The target was a cupin from Actinomycetota, a member of a family known for its small β-barrel fold. The sequence used may be just one domain of the protein.

Target sequence: MTAPDNPEIGPIGDRVLYEDEHVRIWEMILEPGQRSPLHHHENDYVVVVVEGDHVTVEPDEASEERSGDGYGSVVVEPGQSVFLHKGATEVAINSGVRRYRDIQVELLG

The site was a patch of β-strands and neighbouring loops, and the binder was a nanobody, numbered here sequentially rather than by an antibody convention.

Starting nanobody: QVQLQESGGGLVQAGGSLRLSCAVSGIPARGYIMYWYRQAPGKQRELVAIIVKDGDLKYADSAKGRFTISRDNTKNTVYLQMDNLKPEDTAVYYCNAIRLTTQYWGQGTQVTVSS

A model of the two together, with the target as the first chain:
Amino acid sequence: MTAPDNPEIGPIGDRVLYEDEHVRIWEMILEPGQRSPLHHHENDYVVVVVEGDHVTVEPDEASEERSGDGYGSVVVEPGQSVFLHKGATEVAINSGVRRYRDIQVELLG
Amino acid sequence: QVQLQESGGGLVQAGGSLRLSCAVSGIPARGYIMYWYRQAPGKQRELVAIIVKDGDLKYADSAKGRFTISRDNTKNTVYLQMDNLKPEDTAVYYCNAIRLTTQYWGQGTQVTVSS
């Protein structure tokens, strides 16, 4: 069954910074204790941490892709970069005491 | 039914100590990210301390070195030990539990630090 109007699924980031036929680049900012919307990654992507100290990523129960090590609580540092496979449906939570900001580069090709 | 119940607040002189408790029922506290927040009258609620599911601890700059968050899984209770209290610490203190899109708040406990 399809749920075409699911208002609980939101975007992977706060705003699009750049887009062409190859990539879409997002910014996400979470203040301490803030959560992203529940969101689904349709494309492989790279996350680059700009600022922050600690983040927790929790999968929705129905999440399709679970790369094993993409979930849970992790210390982050500015400049830290990771490639992640598409498919996850998840919430990101700033579980630190500093503002969390990242850049997410979706690979569209 | 989930409840978060804070206790241990009260009136204390500057330089004194208090230990706050957040008794958790209906959920295992260790399965949630647990926070202490505080809110002074007319001010925004601010983060004080965090204990995550795996036991990592984080503190706001205002609390670092003076406050200690801990969790007792046997009692399903989260604590905030507050030492060397200052009048600026006067606030209602709230515990908060978060997992995915779900969160729960306690009703708060008043801490008043006199000069």
């Amino acid at each position: 069954m399809t749920a075409p109007d699911n208002p609980e699924i939101g975007p992977i980031g706060d705003r699009v910074l750049y887009e062409d036929e190859h990539v879409r680049i997002w910014e996400m900012i979470l203040e301490p204790g803030q959560r992203s919307p529940l969101h689904h990654h349709e494309n492989d992507y790279v996350v680059v941490v700009v600022e922050g100290d600690h983040v927790t990523v929790e999968p929705d129960e129905a999440s399709e892709e679970r790369s094993g090590d993409g979930y849970g609580s992790v210390v982050v540092e500015p400049g830290q970069s990771v490639f992640l496979h598409k498919g996850a449906t998840e919430v990101a939570i700033n579980s630190g005491v500093r503002r969390y900001r990242d850049i997410q580069v979706e690979l569209l090709g | 039914q989930v409840q978060l119940q804070e206790s241990g607040g009260g009136l204390v002189q500057a330089g004194g100590s208090l230990r706050l408790s957040c008794a958790v029922s209906g959920i295992p506290a260790r399965g949630y990210i647990m926070y202490w927040y505080r809110q002074a009258p007319g001010k925004q609620r601010e983060l004080v301390a965090i204990i995550v599911k795996d036991g990592d601890l984080k503190y706001a700059d205002s609390a670092k070195g003076r406050f200690t968050i801990s969790r007792d899984n046997t009692k399903n209770t989260v604590y905030l030990q507050m030492d060397n209290l200052k009048p600026e610490d006067t606030a209602v203190y709230y515990c908060n539990a978060i997992r995915l899109t779900t969160q729960y708040w306690g009703q708060g406990t008043q801490v008043t630090v006199s000069s």

On the target, strands contributed H54, T56, E58, S73, V91 and I93, while loops supplied G33, R35, D60 and the stretch from S95 to V97. Every structure here was predicted, and every binding outcome was inferred from those structures, with nothing measured. Each design added mutations to the current lead, the best sequence so far.

## Design 1: Y35->H + L100->M

In the starting nanobody, Y35 of CDR1 rested against target G33. L100 of CDR3 packed against target E58 and V91, and its backbone hydrogen-bonded to target R35 and E58. With Y35->H + L100->M in place, predicted binding fell. The nanobody could no longer be placed reliably. A smaller, more polar ring or a more flexible side chain might have loosened the fit, but the two could not be separated.

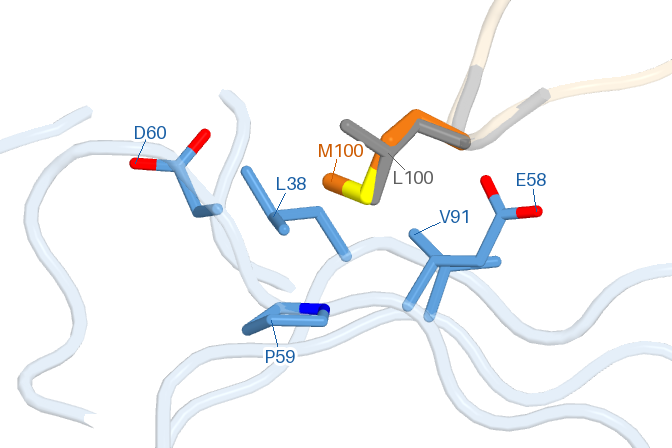
L100->M near target E58, D60 and V91, with the old side chain gray, the new one orange and target residues blue. The close-ups each come from a single predicted structure, whose polar contacts are dashed; the text follows the consensus of the predictions, so the two can differ.

## Design 2: T102->S

T102, in CDR3, only grazed target R35. The predicted affinity conferred by T102->S exceeded that of the current lead, and the mutation was kept. The backbone of S102 now hydrogen-bonded to target R35. Elsewhere, binder Y35 bonded to the backbone of target N94, and binder I98 reached target I93. Losing a methyl group perhaps let the loop settle closer.

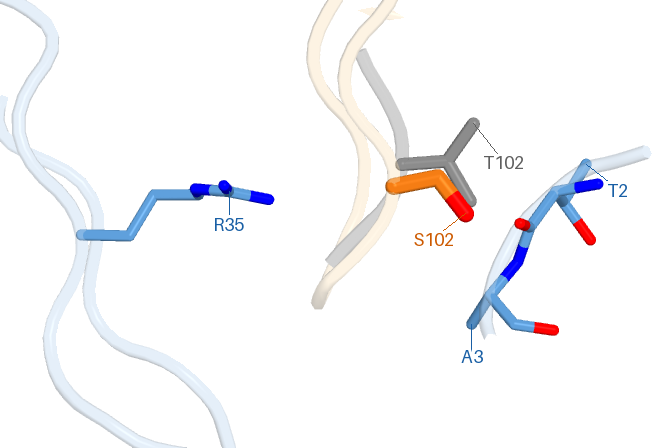
T102->S with target T2, A3 and R35.

## Design 3: I33->D

I33, in CDR1, lay against target T56, I93 and S95. The I33->D variant was predicted to bind far less tightly than the current lead. No dependable binding arrangement emerged. Aspartate probably removed hydrophobic packing while forcing a charge into a spot with nothing to balance it.

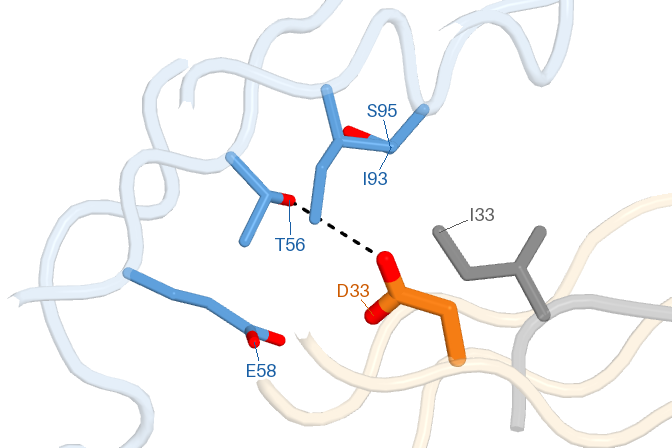
I33->D with target T56, E58, I93 and S95.

## Design 4: K58->V

The binder's K58, in CDR2, leaned on target H54. With K58->V, the binder was expected to bind more tightly, and this became the current lead. Valine kept H54 and added target G96 and V97, although binder V52 slipped off H54. A compact, uncharged side chain seemed to suit this surface better than a long, charged one.

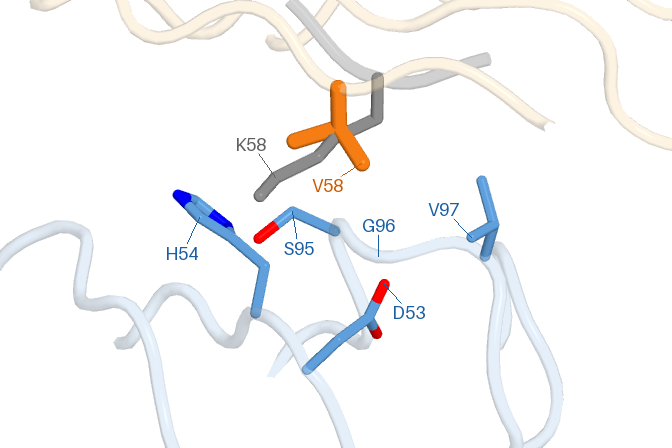
K58->V with target H54, G96 and V97.

## Design 5: V52->T + Q103->E

V52, in CDR2, brushed target H54, T56, S73 and S95, while Q103, in CDR3, made only slight contact with target R35. By prediction, the V52->T + Q103->E variant should bind more tightly than the current lead, so both were carried forward. T52 packed against target S73, and E103 formed a salt bridge with target R35. Binder D54 also bonded to the S73 backbone, and binder D56 met target H54. Pairing an acid with arginine was a plausible gain, though neither mutation was tested alone.

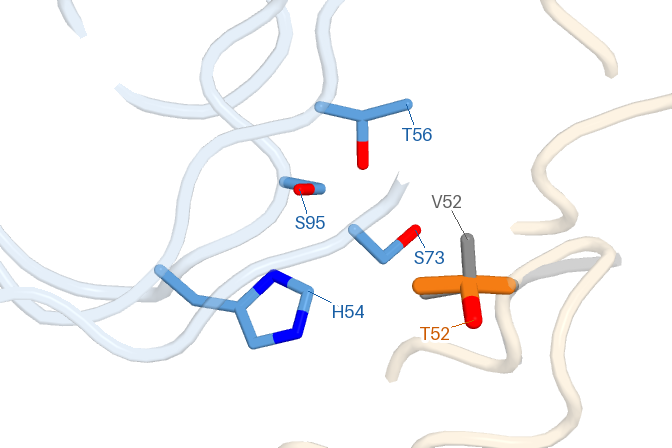
V52->T with target H54, T56, S73 and S95.

## Design 6: Y35->F + D54->E

Binder Y35 sat on target G33 and hydrogen-bonded to the backbone of target N94, while D54, in CDR2, bonded to the backbone of target S73. Y35->F + D54->E was predicted to benefit binding, and both joined the current lead. F35 kept G33 but gave up the hydrogen bond. The longer E54 packed against target G72 and bonded to S73. Binder T52 also bonded to S73, and binder L100 reached target D60. The tyrosine hydroxyl appeared dispensable, but the credit could not be divided.

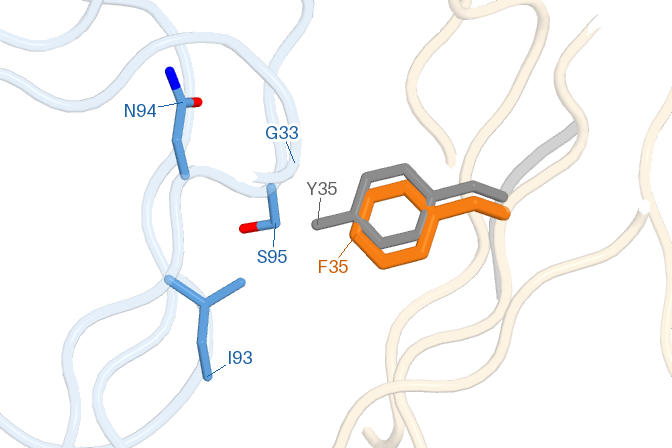
Y35->F with target G33, I93, N94 and S95.

## Design 7: R99->W

R99, in CDR3, scarcely touched target E58. With R99->W in place, predicted binding fell sharply. Tryptophan found no stable partner. Binder F35, L100 and T101 picked up contacts, but L100 lost its backbone bond to target R35, T52 its bond to target S73, and I33 its contact with target S95. The bulky ring may have shifted the loop, or the positive charge near E58 may have been missed.

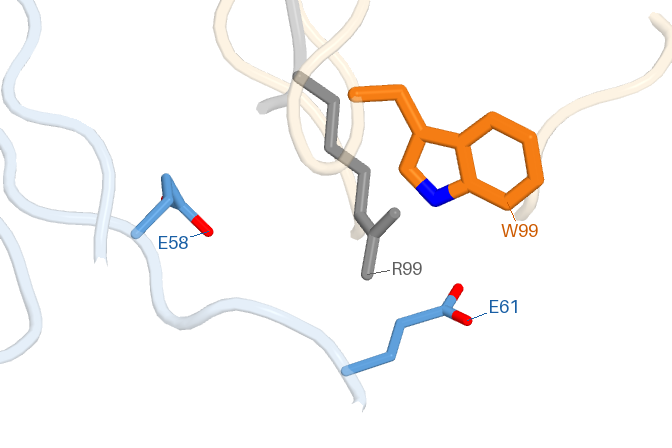
R99->W with target E58 and E61.

## Design 8: R99->K

This design revisited binder R99 and its glancing contact with target E58. The computed affinity conferred by R99->K roughly equalled that of the current lead, which stayed in place. Lysine skimmed E58 just as arginine had. A flexible, positive side chain seemed sufficient beside this acidic part of the target.

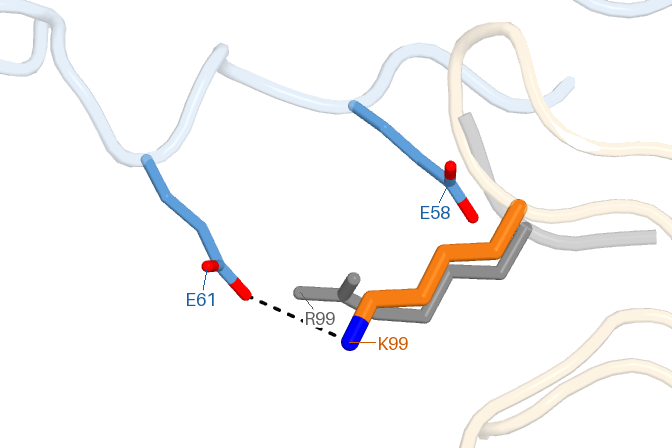
R99->K with target E58 and E61.

## Design 9: V58->I

In the current lead, binder V58 packed against target H54 and G96. Taken alone, V58->I was predicted to leave binding about as tight, and it was not adopted. Isoleucine also reached target V97, while binder T52 lost its hydrogen bond to target S73. There seemed to be room for another carbon, but no net benefit.

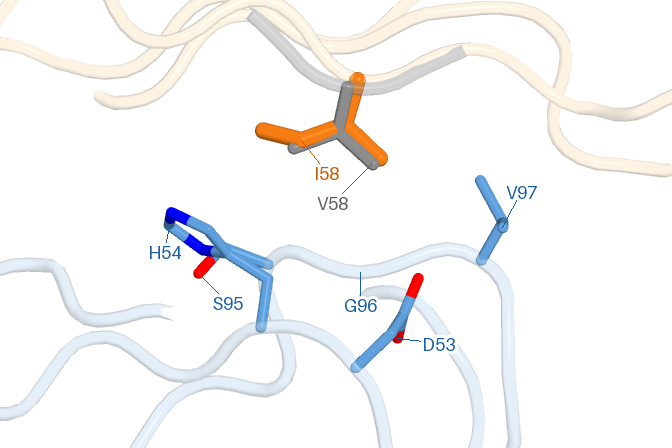
V58->I with target H54, G96 and V97.

## Design 10: T52->V + E54->D

Binder T52 and E54 both hydrogen-bonded to target S73, and E54 also rested on target G72. With T52->V + E54->D, the binder was expected to bind about as tightly, so the current lead stood. Both restored residues only brushed the target, and binder D56 lost its packing against target H54. The S73 bonds therefore looked optional, hinting that Q103->E and Y35->F had mattered more in their respective pairs.

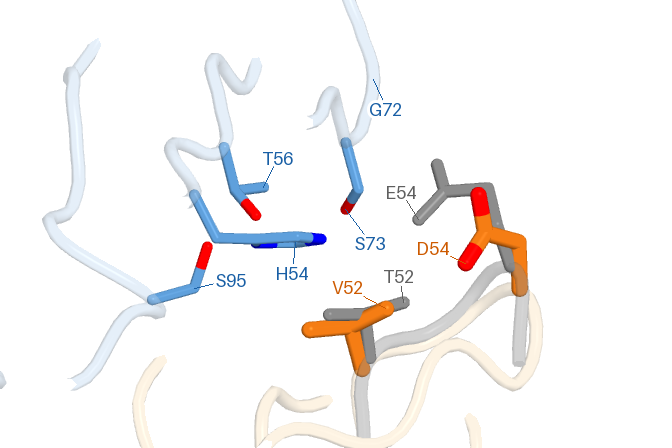
T52->V + E54->D with target H54, T56, G72 and S73.

## Design 11: I98->W + T101->I

In CDR3, I98 packed against target R35 and I93, and the backbone of T101 bonded to target R35. The I98->W + T101->I variant was modelled as binding far less tightly than the current lead. W98 added target V91, and I101 touched target P7. However, binder positions 101 and 102 lost their backbone bonds to R35, E103 lost its salt bridge, and I33 left target S95. Added bulk at either position probably pushed CDR3 out of its arrangement around the arginine.

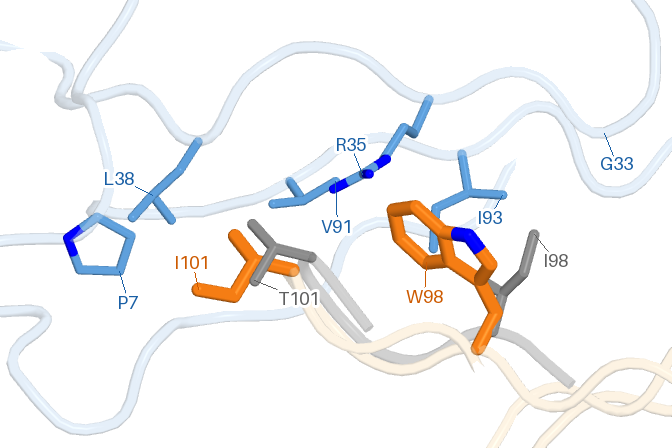
I98->W + T101->I with target P7, R35, V91 and I93.

## Design 12: K53->S

K53, in CDR2, packed against target E58 and formed a salt bridge with it. In the prediction, K53->S was roughly neutral for binding, and the current lead kept its lysine. Serine made no lasting contact, and binder E54 moved its hydrogen bond to the backbone of target S73. The salt bridge apparently contributed little, perhaps because water competed for both charges.

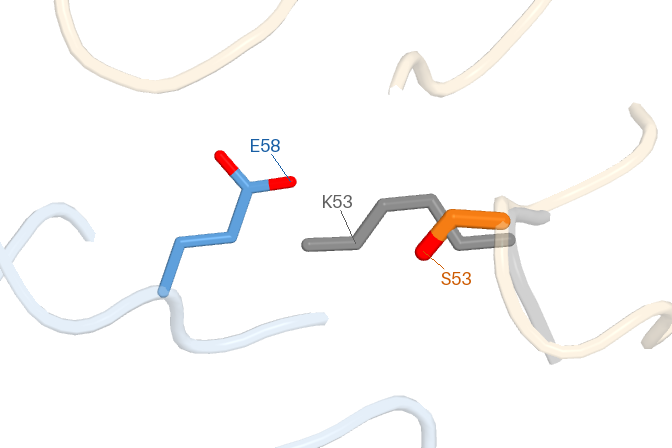
K53->S with target E58.

## Design 13: I50->L + I98->K

I50, in CDR2, lay on target S95 and G96, and binder I98 on target R35 and I93. With I50->L + I98->K in place, predicted binding stayed about level, and neither was kept. L50 retained only S95, K98 retained only R35, and binder I33 came off S95. The contacts did not explain why thinner packing and a lysine beside an arginine cost so little.

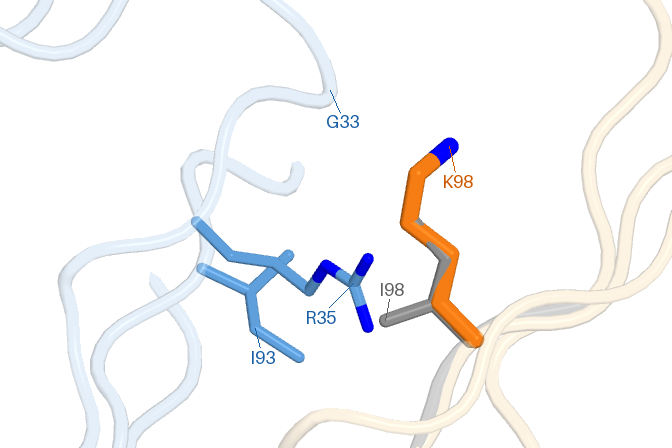
I98->K with target G33, R35 and I93.

## Design 14: I50->L + L100->H

Binder I50 touched target S95 and G96. Binder L100 packed against target E58, D60 and V91, with backbone bonds to target R35 and E58. The predicted affinity conferred by I50->L + L100->H trailed far behind that of the current lead. H100 kept those contacts and added hydrogen bonds to the target backbone from P59 to E61. Meanwhile L50 lost G96, binder I33 lost S95, and binder T52 lost its bond to target S73. Since I50->L had been tolerated in another pairing, histidine was the likelier cause. Its new bonds may not have repaid the cost of burying a polar ring.

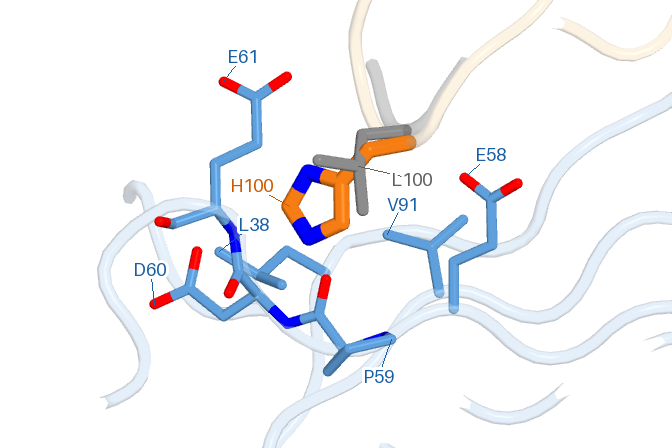
L100->H with target E58, P59, D60, E61 and V91.

## Design 15: T52->Q + L100->F

Binder T52 packed against and bonded to target S73, while binder L100 sat among target E58, D60 and V91. The T52->Q + L100->F variant was predicted to bind less tightly than the current lead. Q52 turned to target H54 and the S95 backbone, and F100 added target L38 and P59. Binder Y37 and I98 gained contacts at target P32 and G33, but binder D56 let go of H54 and binder I50 of S95. Either larger side chain may have tilted the nanobody.

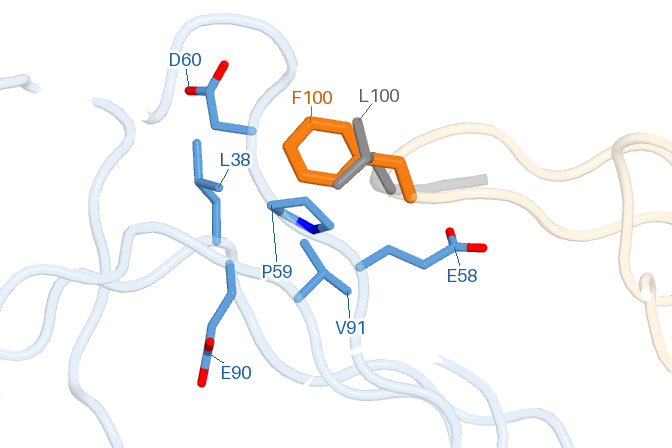
L100->F with target L38, E58, P59, D60 and V91.

## Design 16: R99->Y

Binder R99 lay at the fringe of target E58. With R99->Y, the binder was expected to bind much less tightly. Tyrosine had no steady partner, and target S95 traded binder I33 for binder F35. Neighbouring L100 lost its backbone bonds to target R35 and E58. With lysine tolerated and both aromatics costly, position 99 seemed to support the loop through charge, flexibility or both.

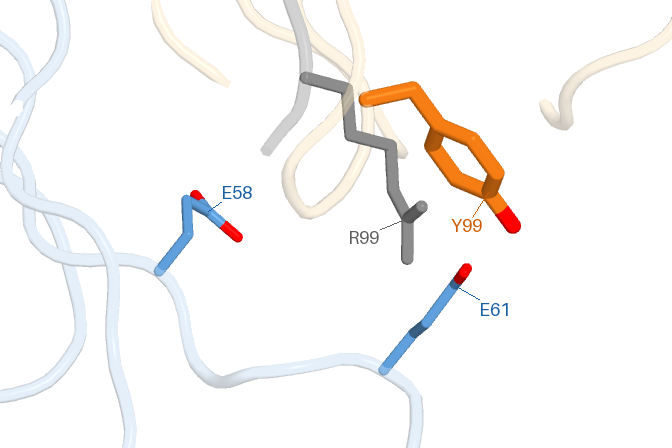
R99->Y with target E58 and E61.

## Design 17: F35->R + Y59->Q

Binder F35 rested on target G33, and Y59, in CDR2, barely reached target V97. F35->R + Y59->Q was predicted to be highly detrimental to binding, and it was discarded. The complex could not be modelled with confidence. Replacing a flat ring on glycine with a charged chain was a plausible cause, although Y59->Q could have contributed.

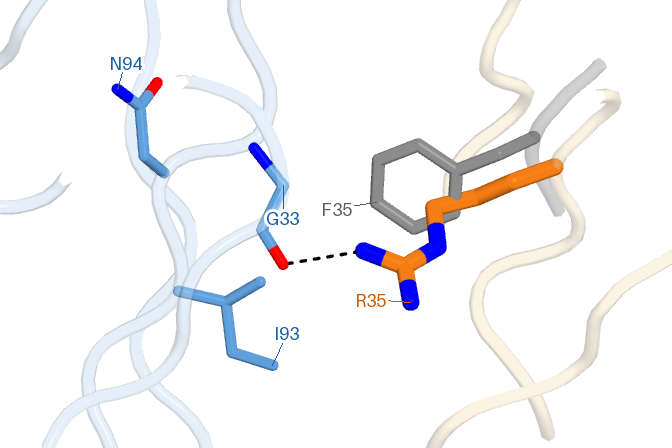
F35->R with target G33, I93 and N94.

## What the predictions favored

The best nanobody overall was design 6, carrying Y35->F + V52->T + D54->E + K58->V + T102->S + Q103->E. It was predicted to bind far better than the start, with a confidently modelled interface.

Final nanobody: QVQLQESGGGLVQAGGSLRLSCAVSGIPARGYIMFWYRQAPGKQRELVAIITKEGDLVYADSAKGRFTISRDNTKNTVYLQMDNLKPEDTAVYYCNAIRLTSEYWGQGTQVTVSS

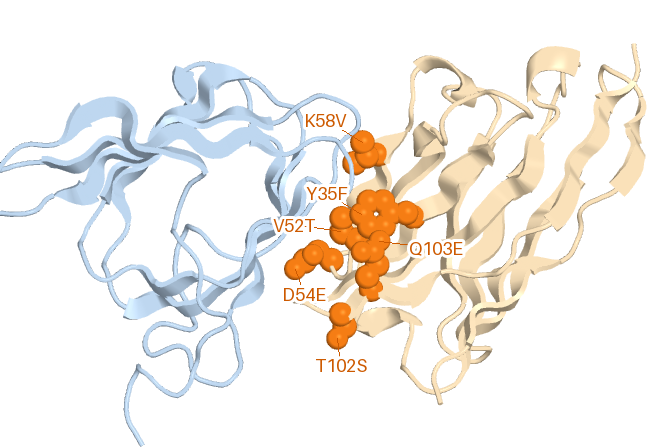
The final complex, with the target pale blue, the binder pale orange and side chains differing from the start as orange spheres.

Above all, the predictions favored a CDR3 whose backbone at positions 100 to 102 bonded to target R35, with a small serine at 102 and a glutamate at 103 to pair with the arginine. They favored arginine or lysine at binder 99, and leucine at binder 100 against target E58 and V91, though its replacements were only tested in pairs.

Elsewhere, the preferred binder had hydrophobic isoleucine at 33 against target T56 and I93, phenylalanine at 35 over target G33, and valine or isoleucine at 58 against target H54 and G96. The bonds to target S73 and the salt bridge from binder K53 appeared dispensable.

The predictions argued against an acid at binder 33 and aromatics at 99 and, less certainly, against histidine or arginine at 35 and extra bulk at 98, 100 or 101. Fresh contacts did not make up for disturbing the CDR3 backbone's hold on the target.